# A minibinder for Protein yippee-like, one mutation at a time

The starting design is a 65-residue minibinder whose two helices and connecting loop rest against a surface of Protein yippee-like made largely of strands.

Target: MGRLFLEHLGGTRLFSCTNCDVFLTNRSELVSTRFTGATGRAFLFNKVVNLDFGEVQDRIMLTGRHMVRDVSCKKCKVKLGWMYEFATDESQRYKEGRVILERALITESEGFPENVVKNQETDTSPAVSSH

Starting binder: GKKSFEEQLMEIIKQALQFMKHYDFAFLKMNNPERRKKFEKVKQRMIRMYKKKLIKLIKKYLQSQ

Folding the sequences together gives this model.
Amino acid sequence: MGRLFLEHLGGTRLFSCTNCDVFLTNRSELVSTRFTGATGRAFLFNKVVNLDFGEVQDRIMLTGRHMVRDVSCKKCKVKLGWMYEFATDESQRYKEGRVILERALITESEGFPENVVKNQETDTSPAVSSH
Amino acid sequence: GKKSFEEQLMEIIKQALQFMKHYDFAFLKMNNPERRKKFEKVKQRMIRMYKKKLIKLIKKYLQSQ
Repeated sequence: MGRLFLEHLGGTRLFSCTNCDVFLTNRSELVSTRFTGATGRAFLFNKVVNLDFGEVQDRIMLTGRHMVRDVSCKKCKVKLGWMYEFATDESQRYKEGRVILERALITESEGFPENVVKNQETDTSPAVSSH
Repeated sequence: GKKSFEEQLMEIIKQALQFMKHYDFAFLKMNNPERRKKFEKVKQRMIRMYKKKLIKLIKKYLQSQ
């Protein structure tokens, strides 16, 4: 088996695969919480990493005909949602290139300031509670 | 139940024909050249996907003979 390359976008409000805990995206990439998938509520994200993409499919939705690709966790292969490749209705164009993750299949956490090289926030202020 | 080679073959062909019909119809309604260009790229991906399915099914059949 080949070695997996896993990516990280950084951030402090993280979403990960509930099954294997691999990082997927963060809250700054969240576009909308008003979607529905097979398991219930689904979230639309601008950018998600560590996914495998399935073959392109033709899918008829209440909002019109779309071309989509299923997305699965790159590590554990669990299906997590889909990506919008093309929307035939102009009003739905904003979805193109964006990824749906089903809420039941992802876990939100506060995240850690891992290897994000932050400018050393020098906290030289005395520890004064209350200002 | 099980599906025969002929049934699987006809299903792929039907799906491909339905796809082409629907996308040709949608194309006639598009006026934006950038959208038409993107649509053509997606259409070619769909055609390649159906070709892959057909090739895979035919190879499996020939190997079982």

The binder's first helix touches target Arg65 and Met67. Its loop and second helix gather around target Phe86, and that helix continues past target Glu55 through Asp58.

Every structure here is modelled, so each binding outcome is a prediction rather than a measurement. Each trial makes one mutation in the parent, the best design so far.

## The binder's tip and the target's Phe86 patch

Trial 1. Binder Lys2, in the opening loop, has no lasting target contact. Is there any binding benefit from proline in its place?

Prediction: No benefit, no harm. Proline also stays clear of the target, and the parent keeps lysine.

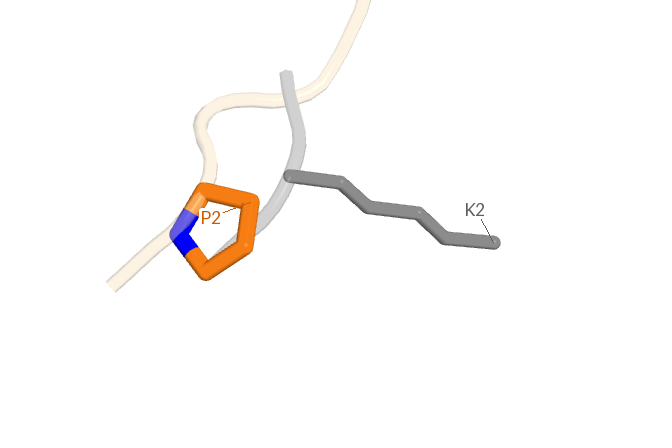
Proline (orange) in place of Lys2 (gray); target residues, blue in close-ups, are too distant to appear. Here and below, any dashes link polar atoms that lie close in one sampled model; a bond that most other predictions lack is treated as absent in the text.

Trial 2. Binder Met30, in the connecting loop, rests on target Phe86. With isoleucine in its place, does binding go down?

Prediction: Yes, it drops. The model cannot place this variant reliably. Perhaps branched isoleucine fits against the ring less easily than flexible methionine, which stays.

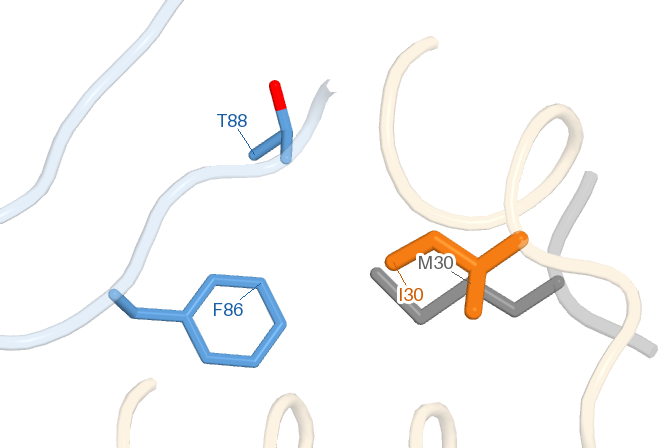
Isoleucine in place of Met30, with target Phe86 and Thr88.

Trial 3. Arg35, on the binder's second helix, touches target Phe86 and the like-charged Arg93, hydrogen-bonds to the target's Ala87 backbone and forms a salt bridge with its Glu96. Which way does lysine in place of Arg35 shift affinity?

Prediction: Downward; affinity likely drops sharply. No dependable pose emerges. Lysine keeps the charge, so arginine's reach and broad hydrogen-bonding head are probably what matter. Arg35 stays.

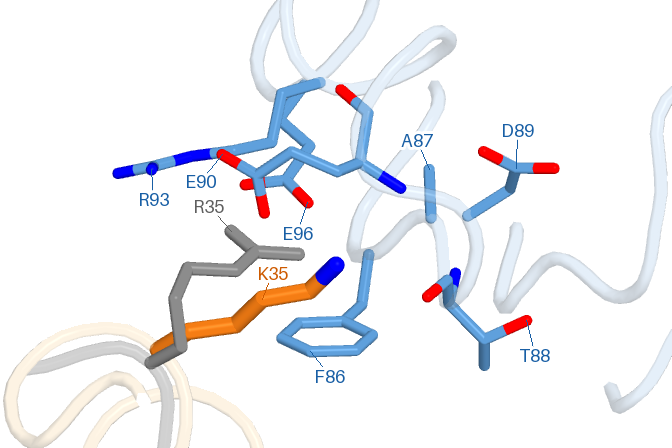
Lysine in place of Arg35, overlaid on the parent's pose, with target Phe86, Ala87, Arg93 and Glu96.

## Around target Arg65 and Met67

Trial 4. Gln18, on the binder's first helix, makes no steady contact. With aspartate in its place, how does the binder compare with the parent?

Prediction: It is expected to bind far better. Asp18 forms a salt bridge with target Arg65, which seems to outweigh both the nearby negative charge of target Asp58 and a lost contact between binder Met49 and target Glu55. This becomes the parent.

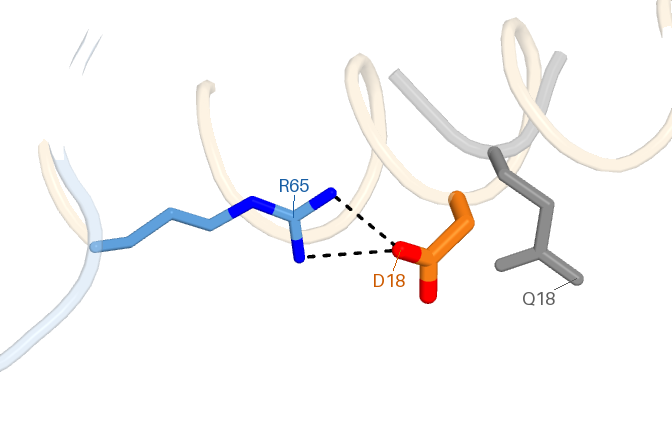
Aspartate in place of Gln18, with target Arg65.

Trial 5. Phe39, on the binder's second helix, nestles against target Met67, Phe86 and Thr88. Any benefit from tyrosine in its place?

Prediction: None. It's a liability. Tyrosine touches the same residues, so contacts alone don't explain the loss, though its hydroxyl may be costly to bury. Phe39 stays.

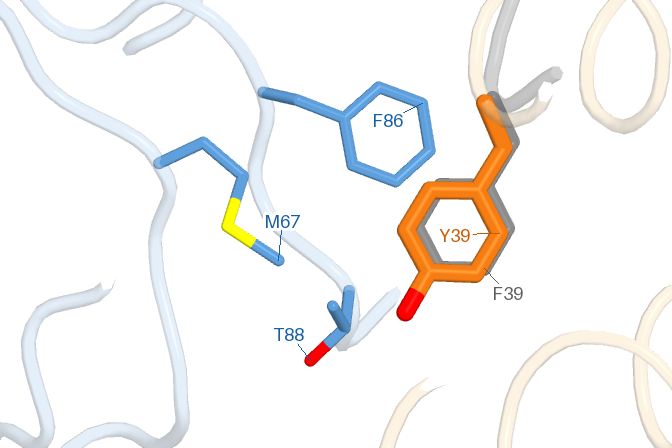
Tyrosine in place of Phe39, with target Met67, Phe86 and Thr88.

Trial 6. His22, on the binder's first helix, leans on target Arg65. Does binding go down with phenylalanine in its place?

Prediction: No, it goes up. Phe22 keeps that contact and adds target Thr88, although binder Phe39 loses touch with target Met67. The larger, nonpolar ring probably covers this surface better. Phe22 joins Asp18 in the parent.

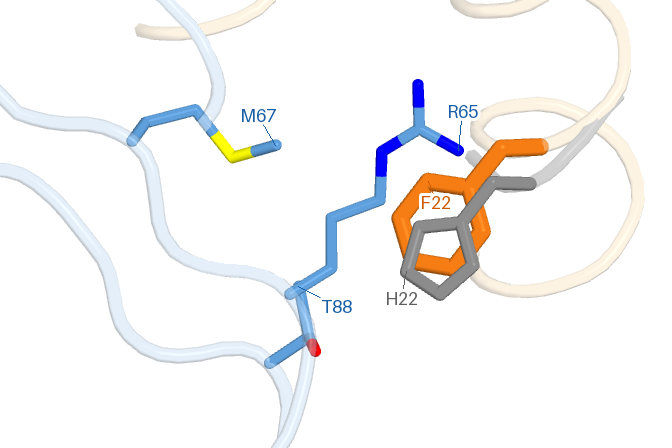
Phenylalanine in place of His22, with target Arg65, Met67 and Thr88.

## The target's Glu55 to Asp58 stretch and the periphery

Trial 7. Lys52, on the binder's second helix, forms a salt bridge with target Glu55. Which way does asparagine in its place move affinity?

Prediction: Neither way; affinity is likely unchanged. Asparagine only grazes the glutamate, suggesting that the bridge contributes little. Lys52 stays.

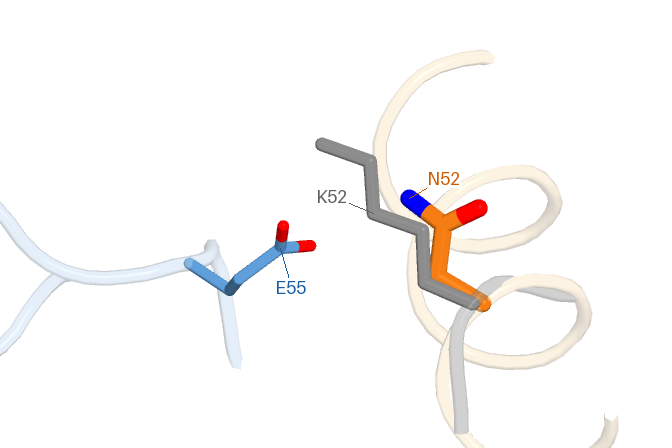
Asparagine in place of Lys52, with target Glu55.

Trial 8. Met46, on the same binder helix, lies against target Val56, Gln57, Asp58 and Met67. With valine in its place, how does binding compare with the parent's?

Prediction: Modelled binding is better. Val46 gives up target Met67 but keeps the rest. Meanwhile, binder Phe39 regains target Met67, binder Arg45 meets target Val56, and binder Met49 meets target Gln57. A compact side chain may let the helix settle more snugly. Val46 is carried forward.

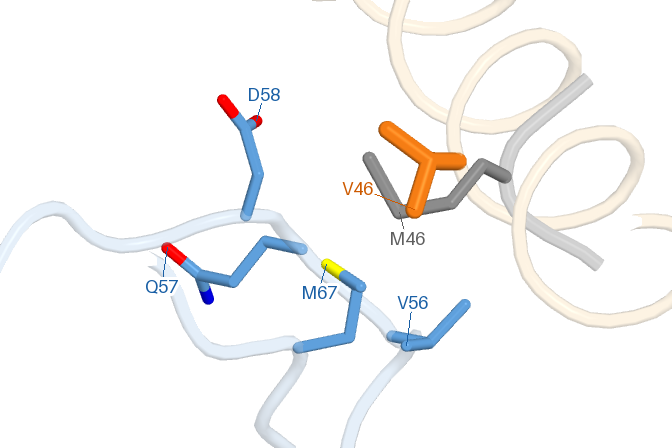
Valine in place of Met46, with target Val56, Gln57, Asp58 and Met67.

Trial 9. Arg48, on the binder's second helix, has no regular target partner. Does lysine in its place bring any benefit?

Prediction: Neither benefit nor harm. Lysine preserves the charge and likewise finds no partner. The parent is unchanged.

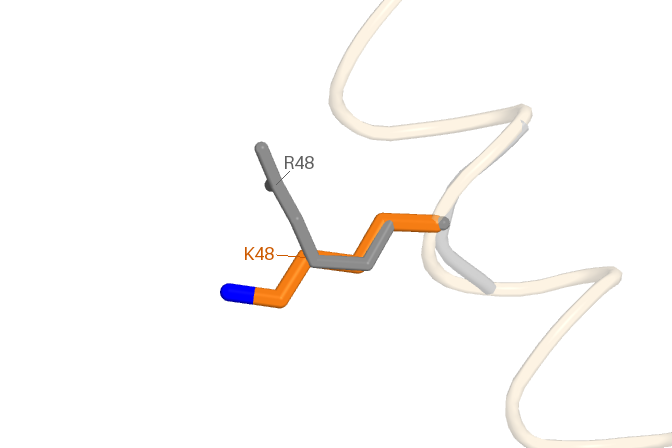
Lysine in place of Arg48, with no target residue near enough to draw.

Trial 10. Farther along, binder Lys56 also lacks a steady contact. Does binding fall with arginine in its place?

Prediction: No, it holds steady. Arginine stays off the target, and binder Val46 loses its contact with target Asp58 at no apparent cost. Lys56 remains.

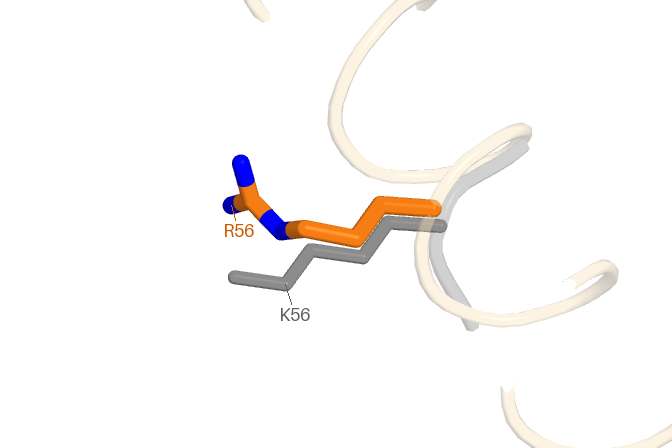
Arginine in place of Lys56, with no target residue in range.

Trial 11. Met49, on the binder's second helix, touches target Gln57. In which direction does asparagine in its place shift affinity?

Prediction: Neither; affinity likely stays level. Asn49 instead touches target Glu55 and hydrogen-bonds to the backbone of target Val56, plausibly an even trade. The parent keeps methionine.

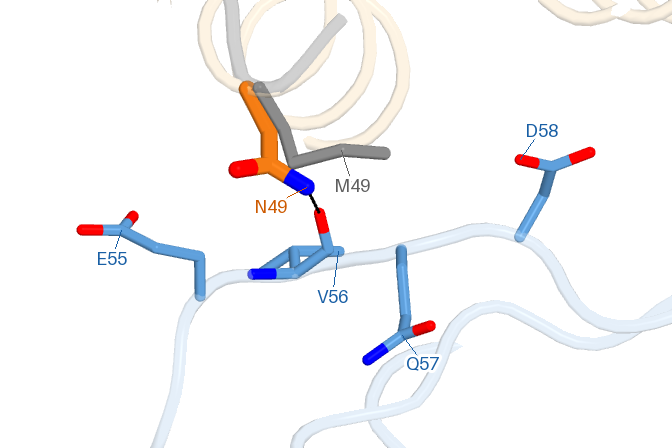
Asparagine in place of Met49, with target Glu55 through Asp58.

Trial 12. Binder Asn32, in the connecting loop, makes no persistent contact. With aspartate in its place, how does the binder compare?

Prediction: It is expected to bind comparably. The new charge finds no target partner, and a salt bridge that the parent makes between binder Arg35 and target Glu90 disappears. Asn32 stays.

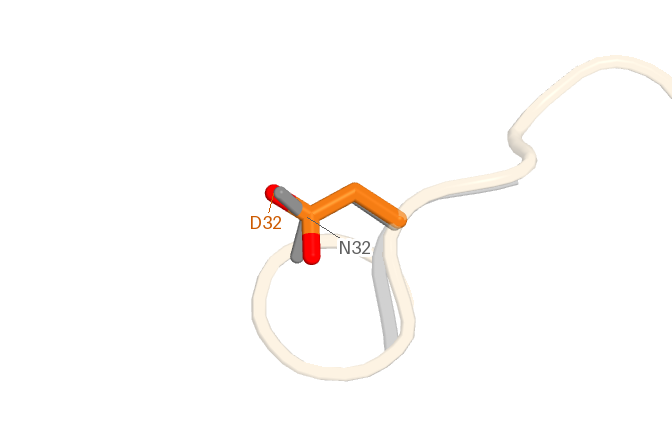
Aspartate in place of Asn32, with no target residue close enough to show.

Trial 13. In the parent carrying Val46, binder Lys52 both rests against target Glu55 and pairs with its charge. Any benefit from asparagine in place of Lys52 now?

Prediction: No gain, no loss. A hydrogen bond to the glutamate replaces the bridge, again suggesting that the charge pair is optional. Lysine is retained.

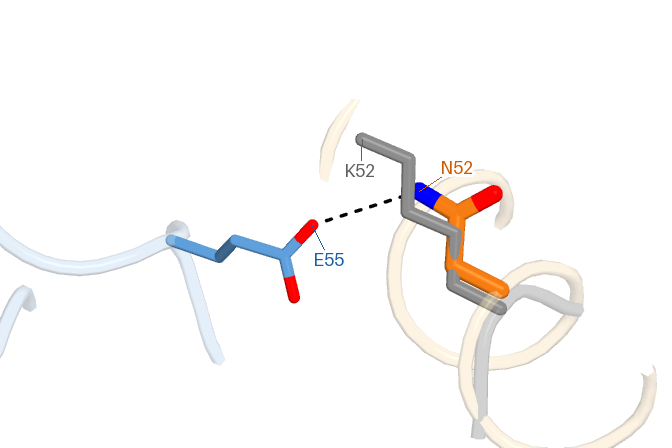
Asparagine in place of Lys52, beside target Glu55.

Trial 14. Leu57, late in the binder's second helix, has no stable target contact. Does alanine in its place lower binding?

Prediction: No, it holds. Alanine also stays clear. Binder Arg45 gains packing against target Glu85, while binder Arg35 loses its bridge to target Glu90. The parent stands.

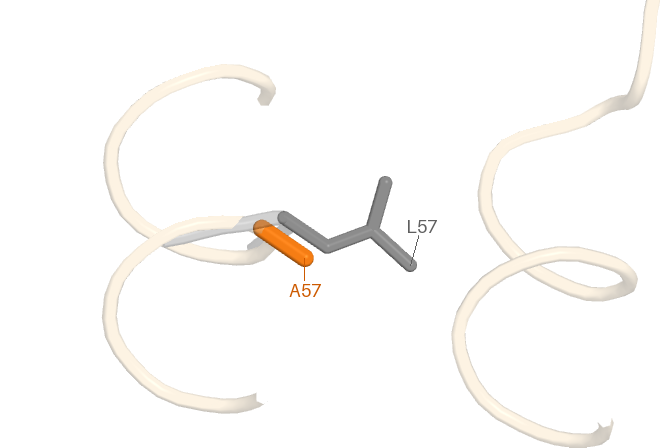
Alanine in place of Leu57, with no target residue nearby.

## The rings facing target Asp58 and Phe86

Trial 15. Phe19, on the binder's first helix, now rests on target Asp58. Which way does methionine in its place shift affinity?

Prediction: Downward; affinity likely drops. Met19 keeps that contact, and binder Tyr23 and Val42 pick up target Met67 and Glu85, respectively. But binder Asp18 and Arg35 lose their bridges to target Arg65 and Glu90, and binder Phe39 leaves target Thr88. The rigid ring may help position the wider interface. Phe19 stays.

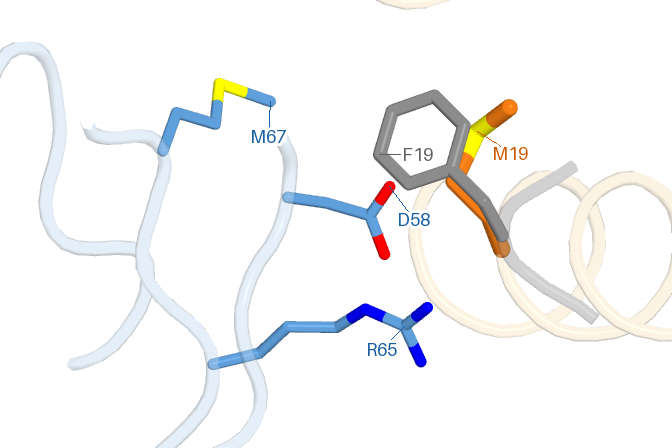
Methionine in place of Phe19, with target Asp58, Arg65 and Met67.

Trial 16. Binder Phe39 sits against target Met67, Phe86 and Thr88. With glutamine in its place, how does the binder compare with the parent?

Prediction: It is expected to bind far worse. Gln39 only brushes target Phe86 and Glu96, and the binder shifts. Binder Phe19 leaves target Asp58 and, with binder Tyr23, meets target Phe86, which loses binder Met30. Target Arg65 trades its bridge with binder Asp18 for a backbone hydrogen bond with binder Gln15. As with tyrosine, added polarity seems ill suited to this greasy patch. Phe39 stays.

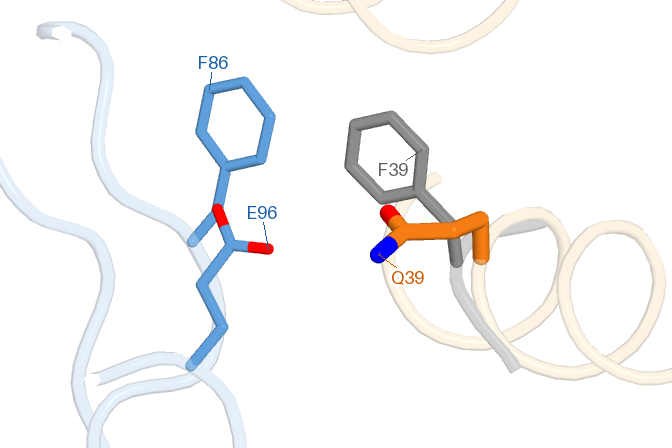
Glutamine in place of Phe39, with the parent overlaid on the new pose, beside target Phe86 and Glu96.

## The whole interface

The best design has aspartate in place of Gln18, phenylalanine in place of His22 and valine in place of Met46. It is predicted to bind far better than the start, with a confidently modelled interface.

Final binder: GKKSFEEQLMEIIKQALDFMKFYDFAFLKMNNPERRKKFEKVKQRVIRMYKKKLIKLIKKYLQSQ

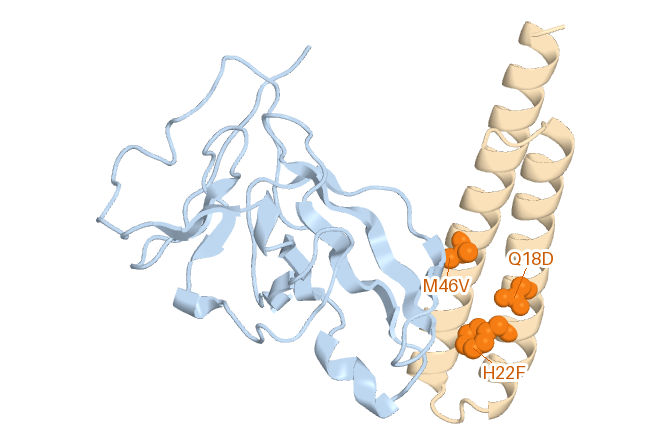
The final complex, with the target pale blue, the binder pale orange and the mutated side chains as orange spheres.

Around target Phe86, the predictions favor a binder with methionine at 30, arginine at 35 and phenylalanine at 39. Beside target Arg65, they favor aspartate at binder position 18 and a nonpolar ring at 22. Toward target Val56 through Asp58, they favor a ring at binder position 19 and compact valine at 46. Binder Lys38, Val42, Arg45 and Tyr50 also make contacts, but their preferences are untested.

Binder positions 49 and 52 tolerate asparagine, and the mutations that stay off the interface change little. What the predictions advise against is adding polarity at 39, removing the ring at 19, or treating isoleucine at 30 and lysine at 35 as harmless swaps.